Q: A phenylalanine on one of the target's strands lies against leucines and a tyrosine from the binder. The target is a GNAT family acetyltransferase from Pseudomonadota, possibly one domain of it, and the binder is a nanobody.

Target sequence: MRVADHCLAVADLWVMSDDDDHAVAFMGLTDNSIDSLFVSPAHAGKGIGRQLVEHARSLAGPLMVDVNEQNLPAVGFYGRLGFRVTGQSERDNDGRPHPLLHMAMV

Starting nanobody: EVKLVESGGGLVQPGGSLRLSCAASGSISRFLLMGWYRQTPGKQRDLVADILIVGKISYGDSVKGRFTISRDNTKNTVYLQMNSLKPEDTAVYYCYGYLKGGEEYWGQGTQVTVSS

Modelled complex:
């Protein structure tokens, strides 16, 4: 599998592709902040999310992410990768009442 | 407020074709990924196809070669052309969207029925 950077107006995307150039996962990264992480369901449970996060760390150093506090699977995933909660916001980045946990690598 | 609205479902004979459309409203941000899932009663939703904002596409194994996904990034709209339909393609088809920031959106679903 290969990881490639796509610099877009809306995001700096790192896309992991298979040998047929099909995207299996992608990550949005701004400076050291992960703003998106998606793994195709067909490739779930293969450590792909971890590989992308490790790639981001190699590029940007210790990372940060904001996660909806109700998204327990995502909170668990980042916790297993060495992120811990450093704060909370009652509203998301668009001002909606969707509380976020701020998480950072220690 | 972001909503996804599907259209184009219906009843079709085996071997027929349908085109599904899904339009997003309330576009403060563009979706990084849009796609289609389907669900039959008693089963989990399965990926049918998705398309990344950069144009990369994935298909579920059972639809490769028969279905074609496309998107219009300027309208936050995704399409699914379904050809050579089989009775096993009968399902509720859900539009899916993934926004920058990690939020996921689902449409209410549109029924596709392929009668044998």
């Amino acid at each position: 599998m290969r990881v490639a950077d796509h610099c877009l107006a809306v995001a700096d995307l790192w896309v992991m592709s298979d040998d047929d150039d099909h995207a299996v996962a992608f990550m949005g990264l701004t400076d050291n902040s992960i703003d998106s992480l998606f793994v195709s369901p067909a490739h779930a449970g293969k450590g792909i999310g971890r590989q992308l996060v490790e790639h981001a760390r190699s590029l940007a150093g210790p990372l940060m992410v904001d996660v909806n506090e109700q998204n327990l699977p995502a909170v668990g995933f980042y916790g297993r990768l060495g992120f811990r909660v450093t704060g909370q916001s009652e509203r998301d980045n668009d001002g909606r009442p969707h509380p976020l946990l701020h998480m950072a690598m220690v | 407020e972001v909503k996804l609205v599907e259209s184009g479902g219906g009843l079709v004979q085996p071997g027929g074709s349908l085109r599904l459309s899904c339009a997003a409203s309330g576009s403060i941000s563009r979706f990084l990924l849009m796609g289609w899932y389907r669900q039959t009663p008693g089963k989990q939703r399965d990926l049918v196809a998705d398309i990344l904002i950069v144009g990369k596409i994935s298909y579920g194994d059972s639809v490769k070669g028969r279905f074609t996904i496309s998107r219009d990034n300027t309208k936050n709209t995704v399409y699914l052309q379904m050809n050579s339909l089989k009775p096993e393609d009968t399902a509720v088809y859900y539009c899916y969207g993934y926004l920058k920031g990690g939020e996921e959106y689902w449409g209410q679903g549109t029924q596709v029925t392929v009668s044998s």

How do they fit together?

A: That phenylalanine is the target's Phe26. With neighbouring Phe38, it forms a hydrophobic patch covered by the nanobody's Leu32, Leu33, Leu52, Tyr96 and Tyr98. Numbering runs sequentially along each chain, without an antibody scheme. All structures and binding effects here are computed predictions, not experimental measurements. Each candidate is built on and compared with the template, the best design so far.

Q: The first candidate is D50Q+K100Q. Asp50 in CDR2 has no lasting contact, while Lys100 in CDR3 hydrogen-bonds to the target's Val10 backbone and rests against its Asp35. What happens?

A: The pair is predicted to impair binding severely, and no reliable complex emerges. Removing a positive charge beside an aspartate may contribute, but the substitutions cannot be separated.

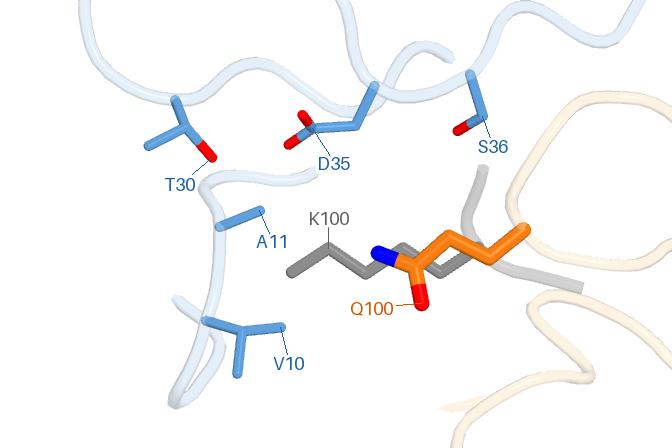
K100Q beside target Val10, Ala11 and Asp35, with the old side chain gray, the new one orange and target residues blue. The close-ups each come from a single predicted structure, whose polar contacts are dashed; some don't hold up in repeat predictions, and the text doesn't count them.

Q: What about R30S+I57Q? Arg30 in CDR1 only grazes the target's Val10, and Ile57 in CDR2 brushes its His22.

A: The modelled interaction gets much weaker, leaving the binder's placement uncertain. Such faint original contacts do not explain the loss.

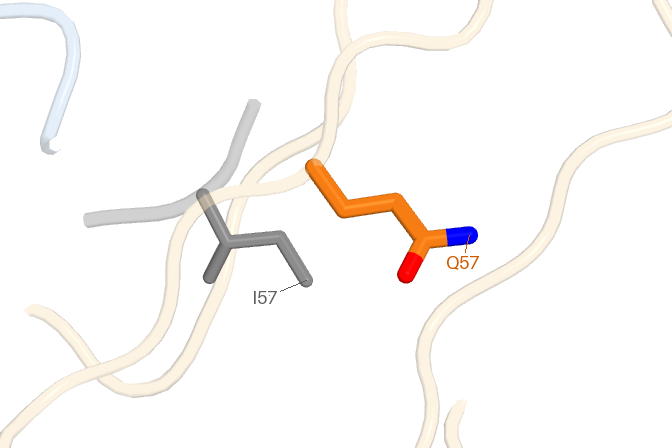
I57Q, with no target residue near enough to draw.

Q: In S58F+Y98T, Ser58 of CDR2 starts out hydrogen-bonded to the target's Ala23 backbone. Tyr98 of CDR3 covers target Phe26, Ser36 and Phe38 and bonds to the Leu37 backbone. How does it fare?

A: It is predicted to impair binding greatly, with no dependable pose. Phenylalanine lacks serine's hydroxyl, and threonine is probably too short to span the aromatic patch. Either could be responsible.

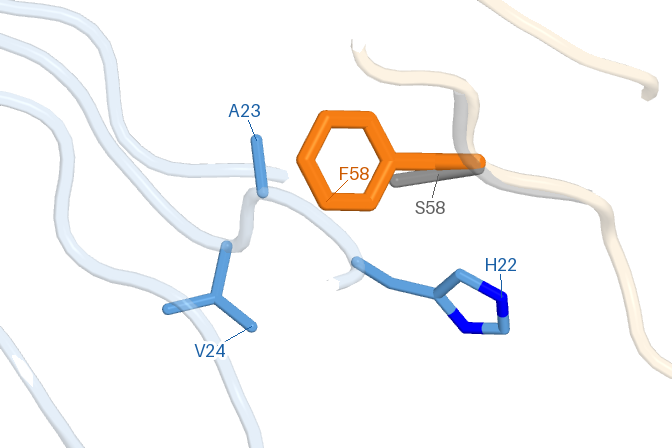
S58F near target His22, Ala23 and Val24, with the variant laid onto the template's pose.

Q: Y96H+K100P changes two CDR3 residues: Tyr96, which leans on the target's Phe38, and Lys100, beside its Val10 and Asp35. What is the effect?

A: A far weaker modelled interaction results, without a convincing arrangement of the chains. Histidine offers a smaller, more polar ring, while proline removes the charge and restricts the backbone, so both are plausible causes.

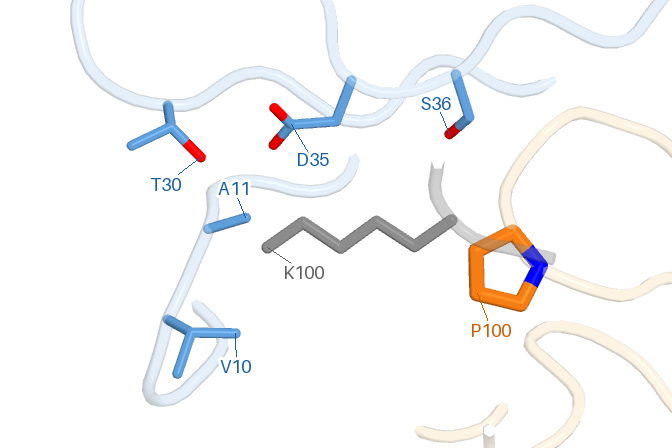
K100P near target Val10, Ala11, Asp35 and Ser36.

Q: Next is V54Y+E103L. Val54 in CDR2 touches the target's His6 and Leu8. Glu103 in CDR3 forms a salt bridge with target Arg96 and a hydrogen bond with His98, but sits near the like-charged Asp92.

A: This is predicted to improve binding, and it becomes the template. Tyr54 keeps both contacts, reaches target Val15 and hydrogen-bonds to His6, while binder Lys56 gains a bond to the target's Asp21 backbone. Leu103 only skims target Asn68, Asp92 and His98. Wider coverage by the ring and relief of charge repulsion may together outweigh the lost salt bridge.

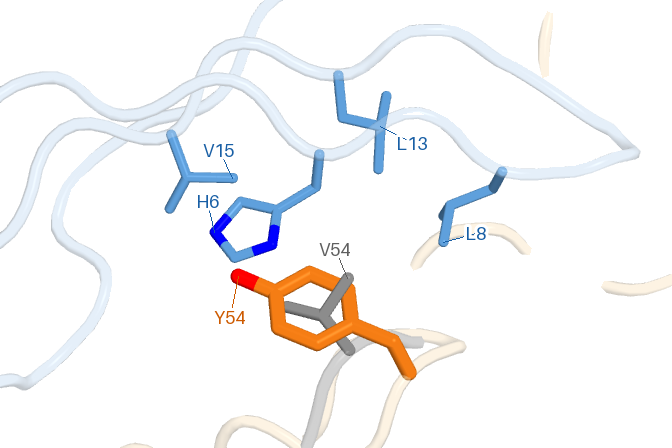
V54Y among target His6, Leu8, Leu13 and Val15.

Q: And R30G+Y54P? Arg30 lightly touches the target's Val10, and Tyr54 lies over its His6, Leu8 and Val15.

A: The modelled interaction gets weaker. Gly30 still grazes Val10, but Pro54 makes no lasting contact, although binder Leu52 now reaches target Leu13. Losing the ring's coverage is the likelier cause.

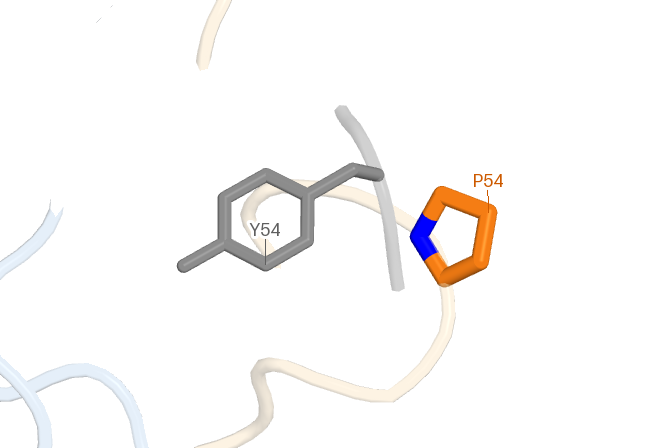
Y54P, with the old binder laid onto the new pose and no target residue near enough to draw.

Q: I28L+D50N alters Ile28 in CDR1 and Asp50 in CDR2, neither of which consistently touches the target. Does that matter?

A: These conservative substitutions are predicted to impair binding heavily, and the complex cannot be placed reliably. The contacts offer no explanation.

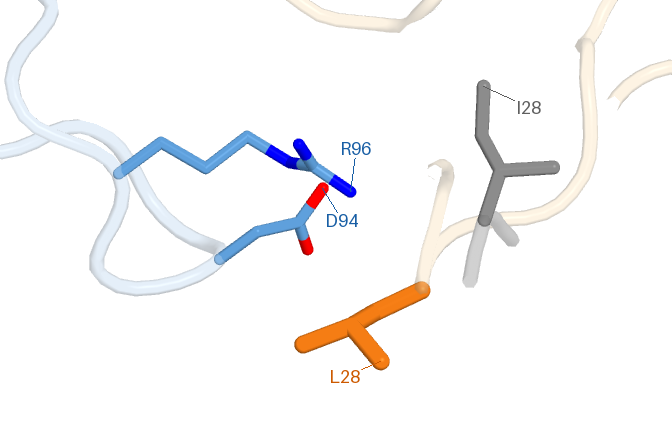
I28L near target Asp94 and Arg96.

Q: D50E+I53V lengthens Asp50, which has no regular partner, and shortens CDR2's Ile53, which brushes the target's Leu8 and Val10. What follows?

A: Again the modelled interaction is much weaker and the pose uncertain. Every replacement of Asp50 fares badly, even this one that keeps the charge. It may support the binder's own structure, though it never changes alone.

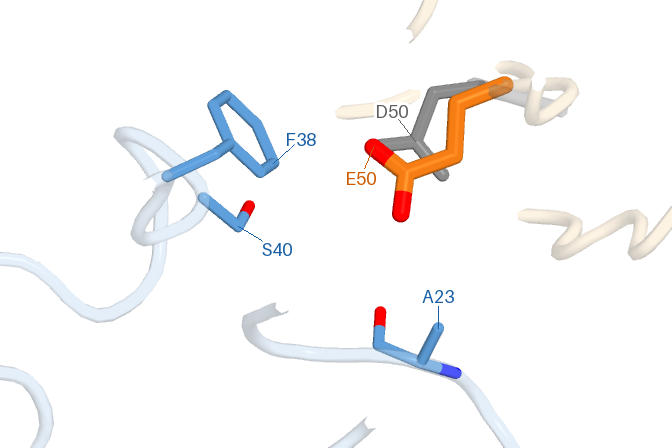
D50E near target Ala23, Phe38 and Ser40.

Q: How about Y54S+I57V? Tyr54 bonds to the target's His6 and covers its Leu8 and Val15, whereas Ile57 just reaches its His22.

A: The combination is predicted to impair binding sharply, with no trustworthy pose. Serine keeps a hydroxyl but probably cannot cover that largely hydrophobic surface. Val57 may share the blame.

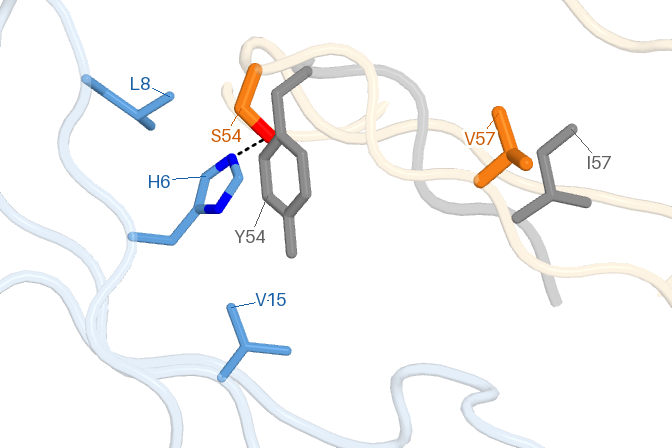
Y54S and I57V, with target His6, Leu8 and Val15.

Q: L52F+S58H puts two rings into CDR2. Leu52 sits against the target's Val15 and Phe26, and Ser58 touches its His22 and bonds to its Ala23 backbone. What comes of that?

A: The modelled interaction becomes far weaker, and no clear binding mode remains. Crowding is a reasonable guess, since both rings tried at position 58 accompany large losses, but Phe52 could also be too bulky.

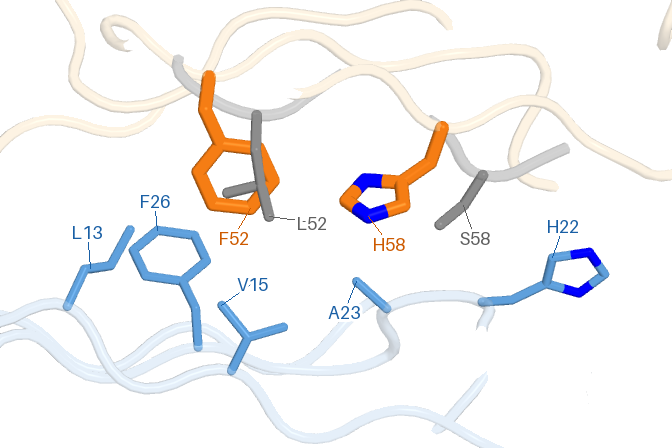
L52F and S58H near target Leu13, Val15, His22, Ala23 and Phe26.

Q: In Y59S+G101Y, Tyr59 of CDR2 has only a glancing contact with the target's His22. Gly101 of CDR3 uses its backbone to hydrogen-bond with target Asp35 and Ser36. What is the result?

A: This is predicted to improve binding greatly, and both substitutions enter the template. Tyr101 makes backbone-to-backbone bonds with target Asp35 and Asn68, nestles among Asp35, Asp66, Asp92, Asn93 and Leu100, and hydrogen-bonds to Asn93. Binder Lys100 gains a salt bridge to target Asp35 and a contact with Ala11, and binder Gly102 bonds to target Asn71. Ser59 still just grazes His22, so the gain probably comes from tyrosine filling a polar pocket that glycine leaves empty.

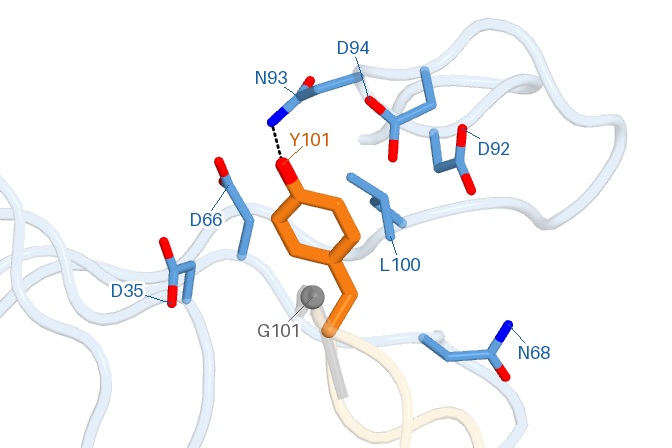
G101Y among target Asp35, Asp66, Asn68, Asp92, Asn93 and Leu100.

Q: What does L99I+K100L do? Leu99 in CDR3 brushes the target's Arg96, while Lys100 pairs with its Asp35, touches Ala11 and bonds to the Val10 backbone.

A: It makes the modelled interaction much weaker. Ile99 has no lasting contact, and binder Leu100 merely rests on Asp35. Binder Ser58 also loses its bond to target Ala23, and Tyr98 its contact with target Phe38. Leucine cannot replace lysine's polar links, and their loss may loosen the wider interface.

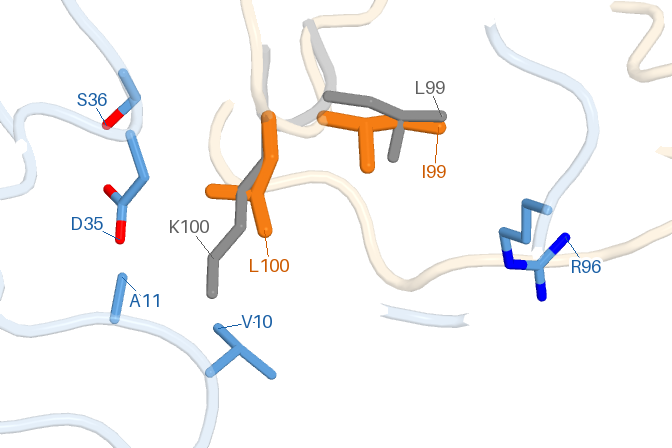
K100L and L99I near target Val10, Ala11, Asp35 and Arg96.

Q: Then comes K100D+L103H. Lys100 has its salt bridge to the target's Asp35, and Leu103 now lies against target Asn68 and His98.

A: The pair is predicted to impair binding severely, leaving no credible pose. An aspartate facing Asp35 would likely turn attraction into repulsion. The share due to His103 is unknown.

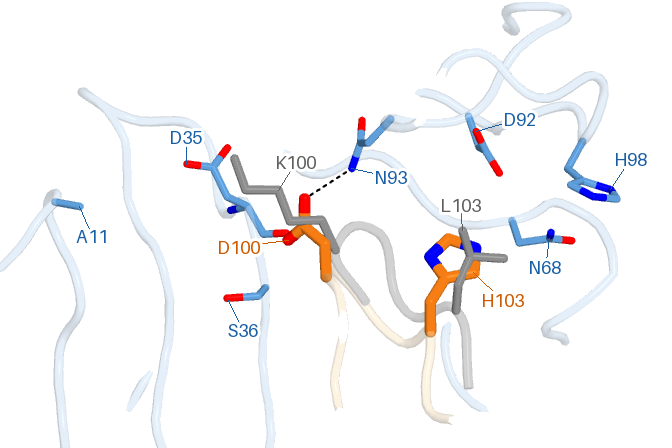
K100D and L103H near target Asp35, Asn68, Asp92 and His98.

Q: With L33I+Y54N, the starting contacts are CDR1's Leu33 on the target's Phe26 and Phe38, and Tyr54 on its His6, Leu8 and Val15. How does this compare?

A: The modelled interaction is far weaker. Ile33 still meets both phenylalanines, but Asn54 holds no lasting contact, and binder Lys100 loses target Ala11. That points toward position 54, where asparagine, like serine and proline, seems unable to cover the surface.

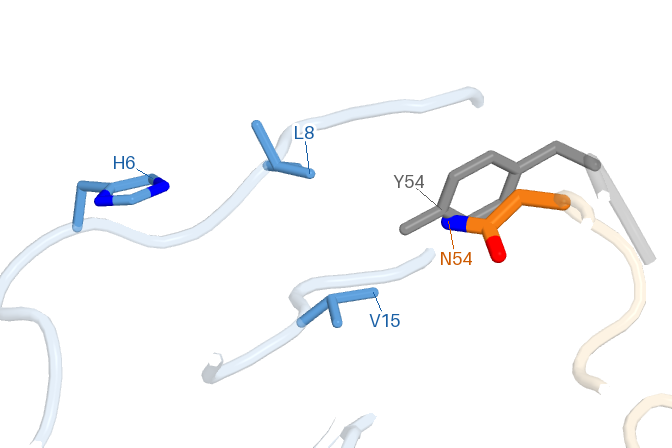
Y54N near target His6, Leu8 and Val15.

Q: Y101F+G102N removes the hydroxyl from Tyr101, which bonds to the target's Asn93 in the pocket. It also adds a side chain to Gly102, whose backbone bonds to target Asn71. What happens?

A: Together they are predicted to impair binding greatly. The backbone bonds survive at both positions, but Phe101 loses the Asn93 hydrogen bond and the contact with target Asp92, and binder Lys56 no longer rests against target Asp21. The hydroxyl probably matters, though Asn102 may also strain the loop.

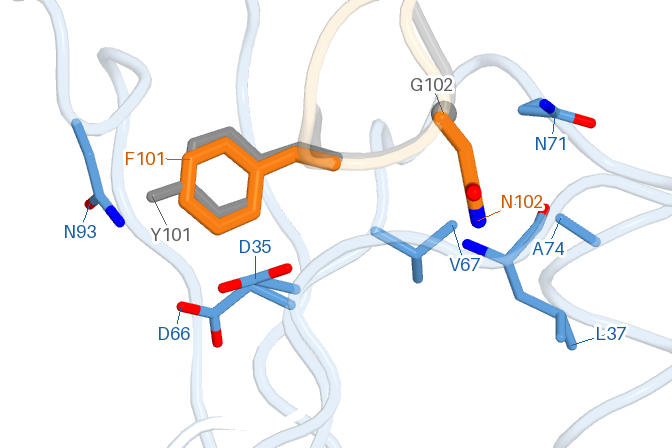
Y101F and G102N near target Asp35, Asp66, Asn71 and Asn93.

Q: And L99A+K100R? Leu99 only skims the target's Arg96, and Lys100 engages its Val10, Ala11 and Asp35.

A: The modelled interaction gets stronger, making this the template. Ala99 has no regular partner. Arg100 gives up Val10 and Ala11 but stays against Asp35 and forms its salt bridge with target Asp94 instead. In CDR1, Ser27 gains a backbone bond to target His98, while Ser29 loses a bond to target Arg96. Arginine's long, positively charged side chain plausibly suits this acidic area, although Ala99 may help too.

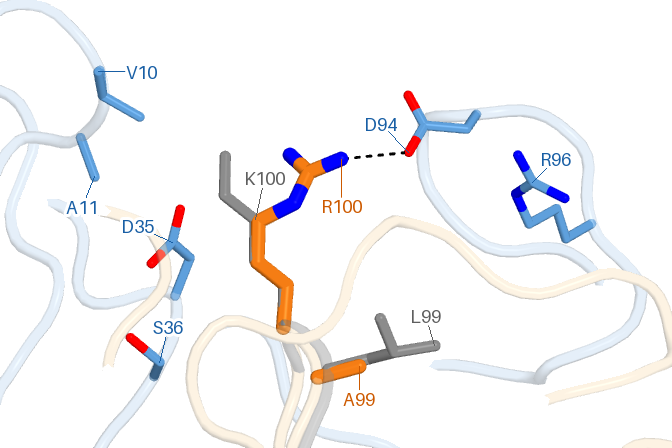
K100R and L99A near target Asp35, Asp94 and Arg96.

Q: In I28W+Y101F, Ile28 now grazes the target's Arg96 and His98, and Tyr101 fills the pocket, bonded to its Asn93. What is the outcome?

A: This candidate is predicted to impair binding. Trp28 finds no lasting contact, and Ser27 loses its bond to His98. Phe101 keeps its backbone bonds but loses target Val67, Asp92 and Asn93. Both Phe101 candidates lack the Asn93 bond and fare worse, which supports a role for the hydroxyl without isolating it.

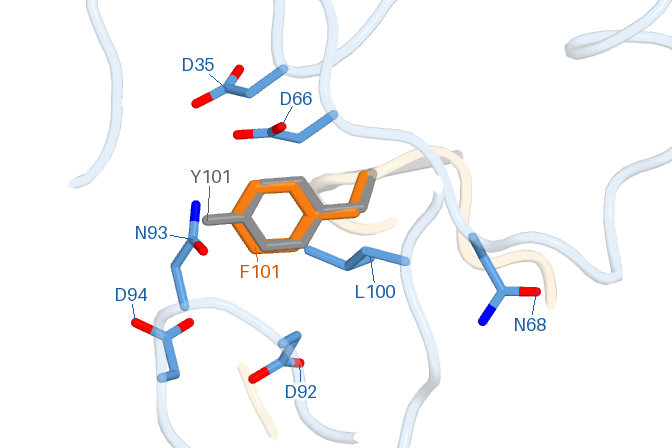
Y101F among target Asp35, Asp66, Asp92, Asn93 and Leu100.

Q: What about L33P+K56R? Leu33 covers the target's Phe26 and Phe38. Lys56 in CDR2 lies along target Val15 and Ala23 and holds Asp21 through a salt bridge and a bond to its backbone.

A: The modelled interaction gets much weaker, with no dependable complex. Proline may distort CDR1 over the aromatic patch. Arginine keeps the charge, but whether it fits here remains unresolved.

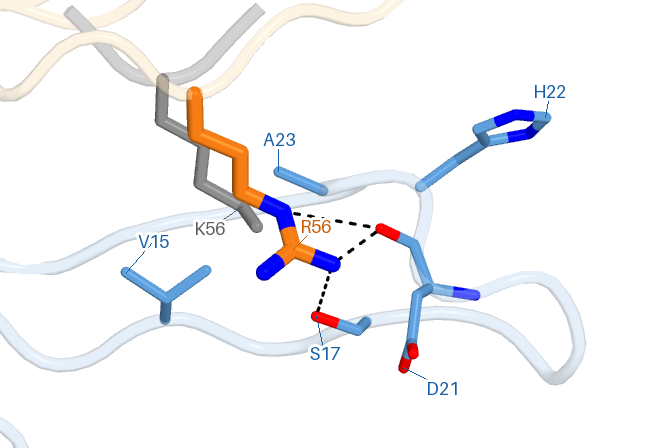
K56R near target Val15, Ser17, Asp21 and Ala23.

Q: Y54V+Y101H replaces two tyrosines. Tyr54 now rests on the target's Leu8 and Leu13, and Tyr101 reaches its Asp92 and Asn93. How does it do?

A: It is predicted to impair binding. Val54 touches only target His6. His101 keeps the backbone bonds and adds a bond to the target's Asp66 backbone, but loses Val67, Asp92 and Asn93. Binder Ser27, Lys56 and Ser58 also each lose an interaction, while Leu52 picks up target Ala23. Both replacements probably lack tyrosine's reach.

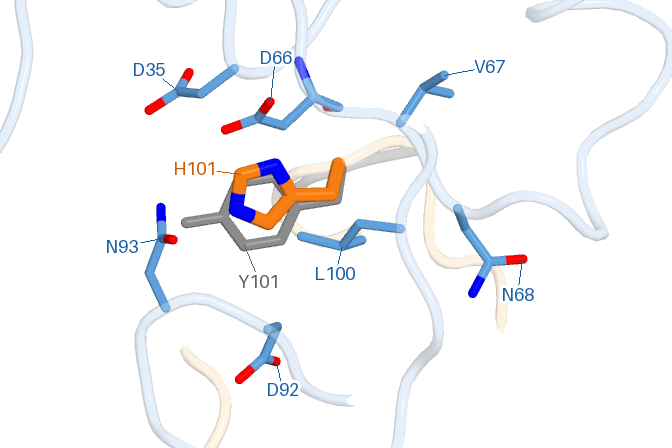
Y101H among target Asp35, Asp66, Asn68, Asp92 and Asn93.

Q: Which design comes out best overall?

A: The template carrying V54Y+Y59S+L99A+K100R+G101Y+E103L. Its modelled interaction is far stronger than the starting design's, and its interface is predicted with confidence.

Final sequence: EVKLVESGGGLVQPGGSLRLSCAASGSISRFLLMGWYRQTPGKQRDLVADILIYGKISSGDSVKGRFTISRDNTKNTVYLQMNSLKPEDTAVYYCYGYARYGLEYWGQGTQVTVSS

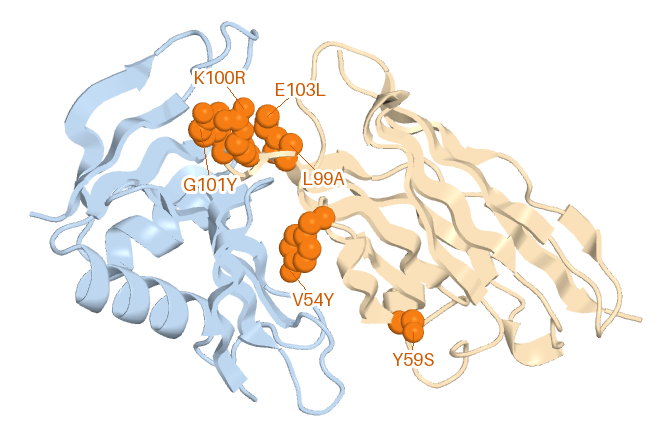
The final complex, with the target pale blue, the binder pale orange and side chains that differ from the start as orange spheres.

Q: So what does this target want from a binder?

A: The predictions favor a hydrophobic centre with well-matched polar groups around it. The binder's Leu32, Leu33, Leu52, Tyr96 and Tyr98 cover the target's Phe26 and Phe38. Tyrosine is preferred at binder position 54, over target Leu8 and Leu13, and at 101, where it fills the pocket and bonds to target Asn93. Position 100 favors a positive charge, with arginine in the best design, near target Asp35 and Asp94. Binder Lys56 pairs with target Asp21, small Ser58 bonds to the target's Ala23 backbone, and Leu103 avoids placing an acid beside target Asp92.

The predictions disfavor small residues at binder position 54, rings at 58, neutral or acidic residues at 100, and replacing Tyr101 or Asp50. Because the substitutions all come in pairs, each of these preferences remains an inference.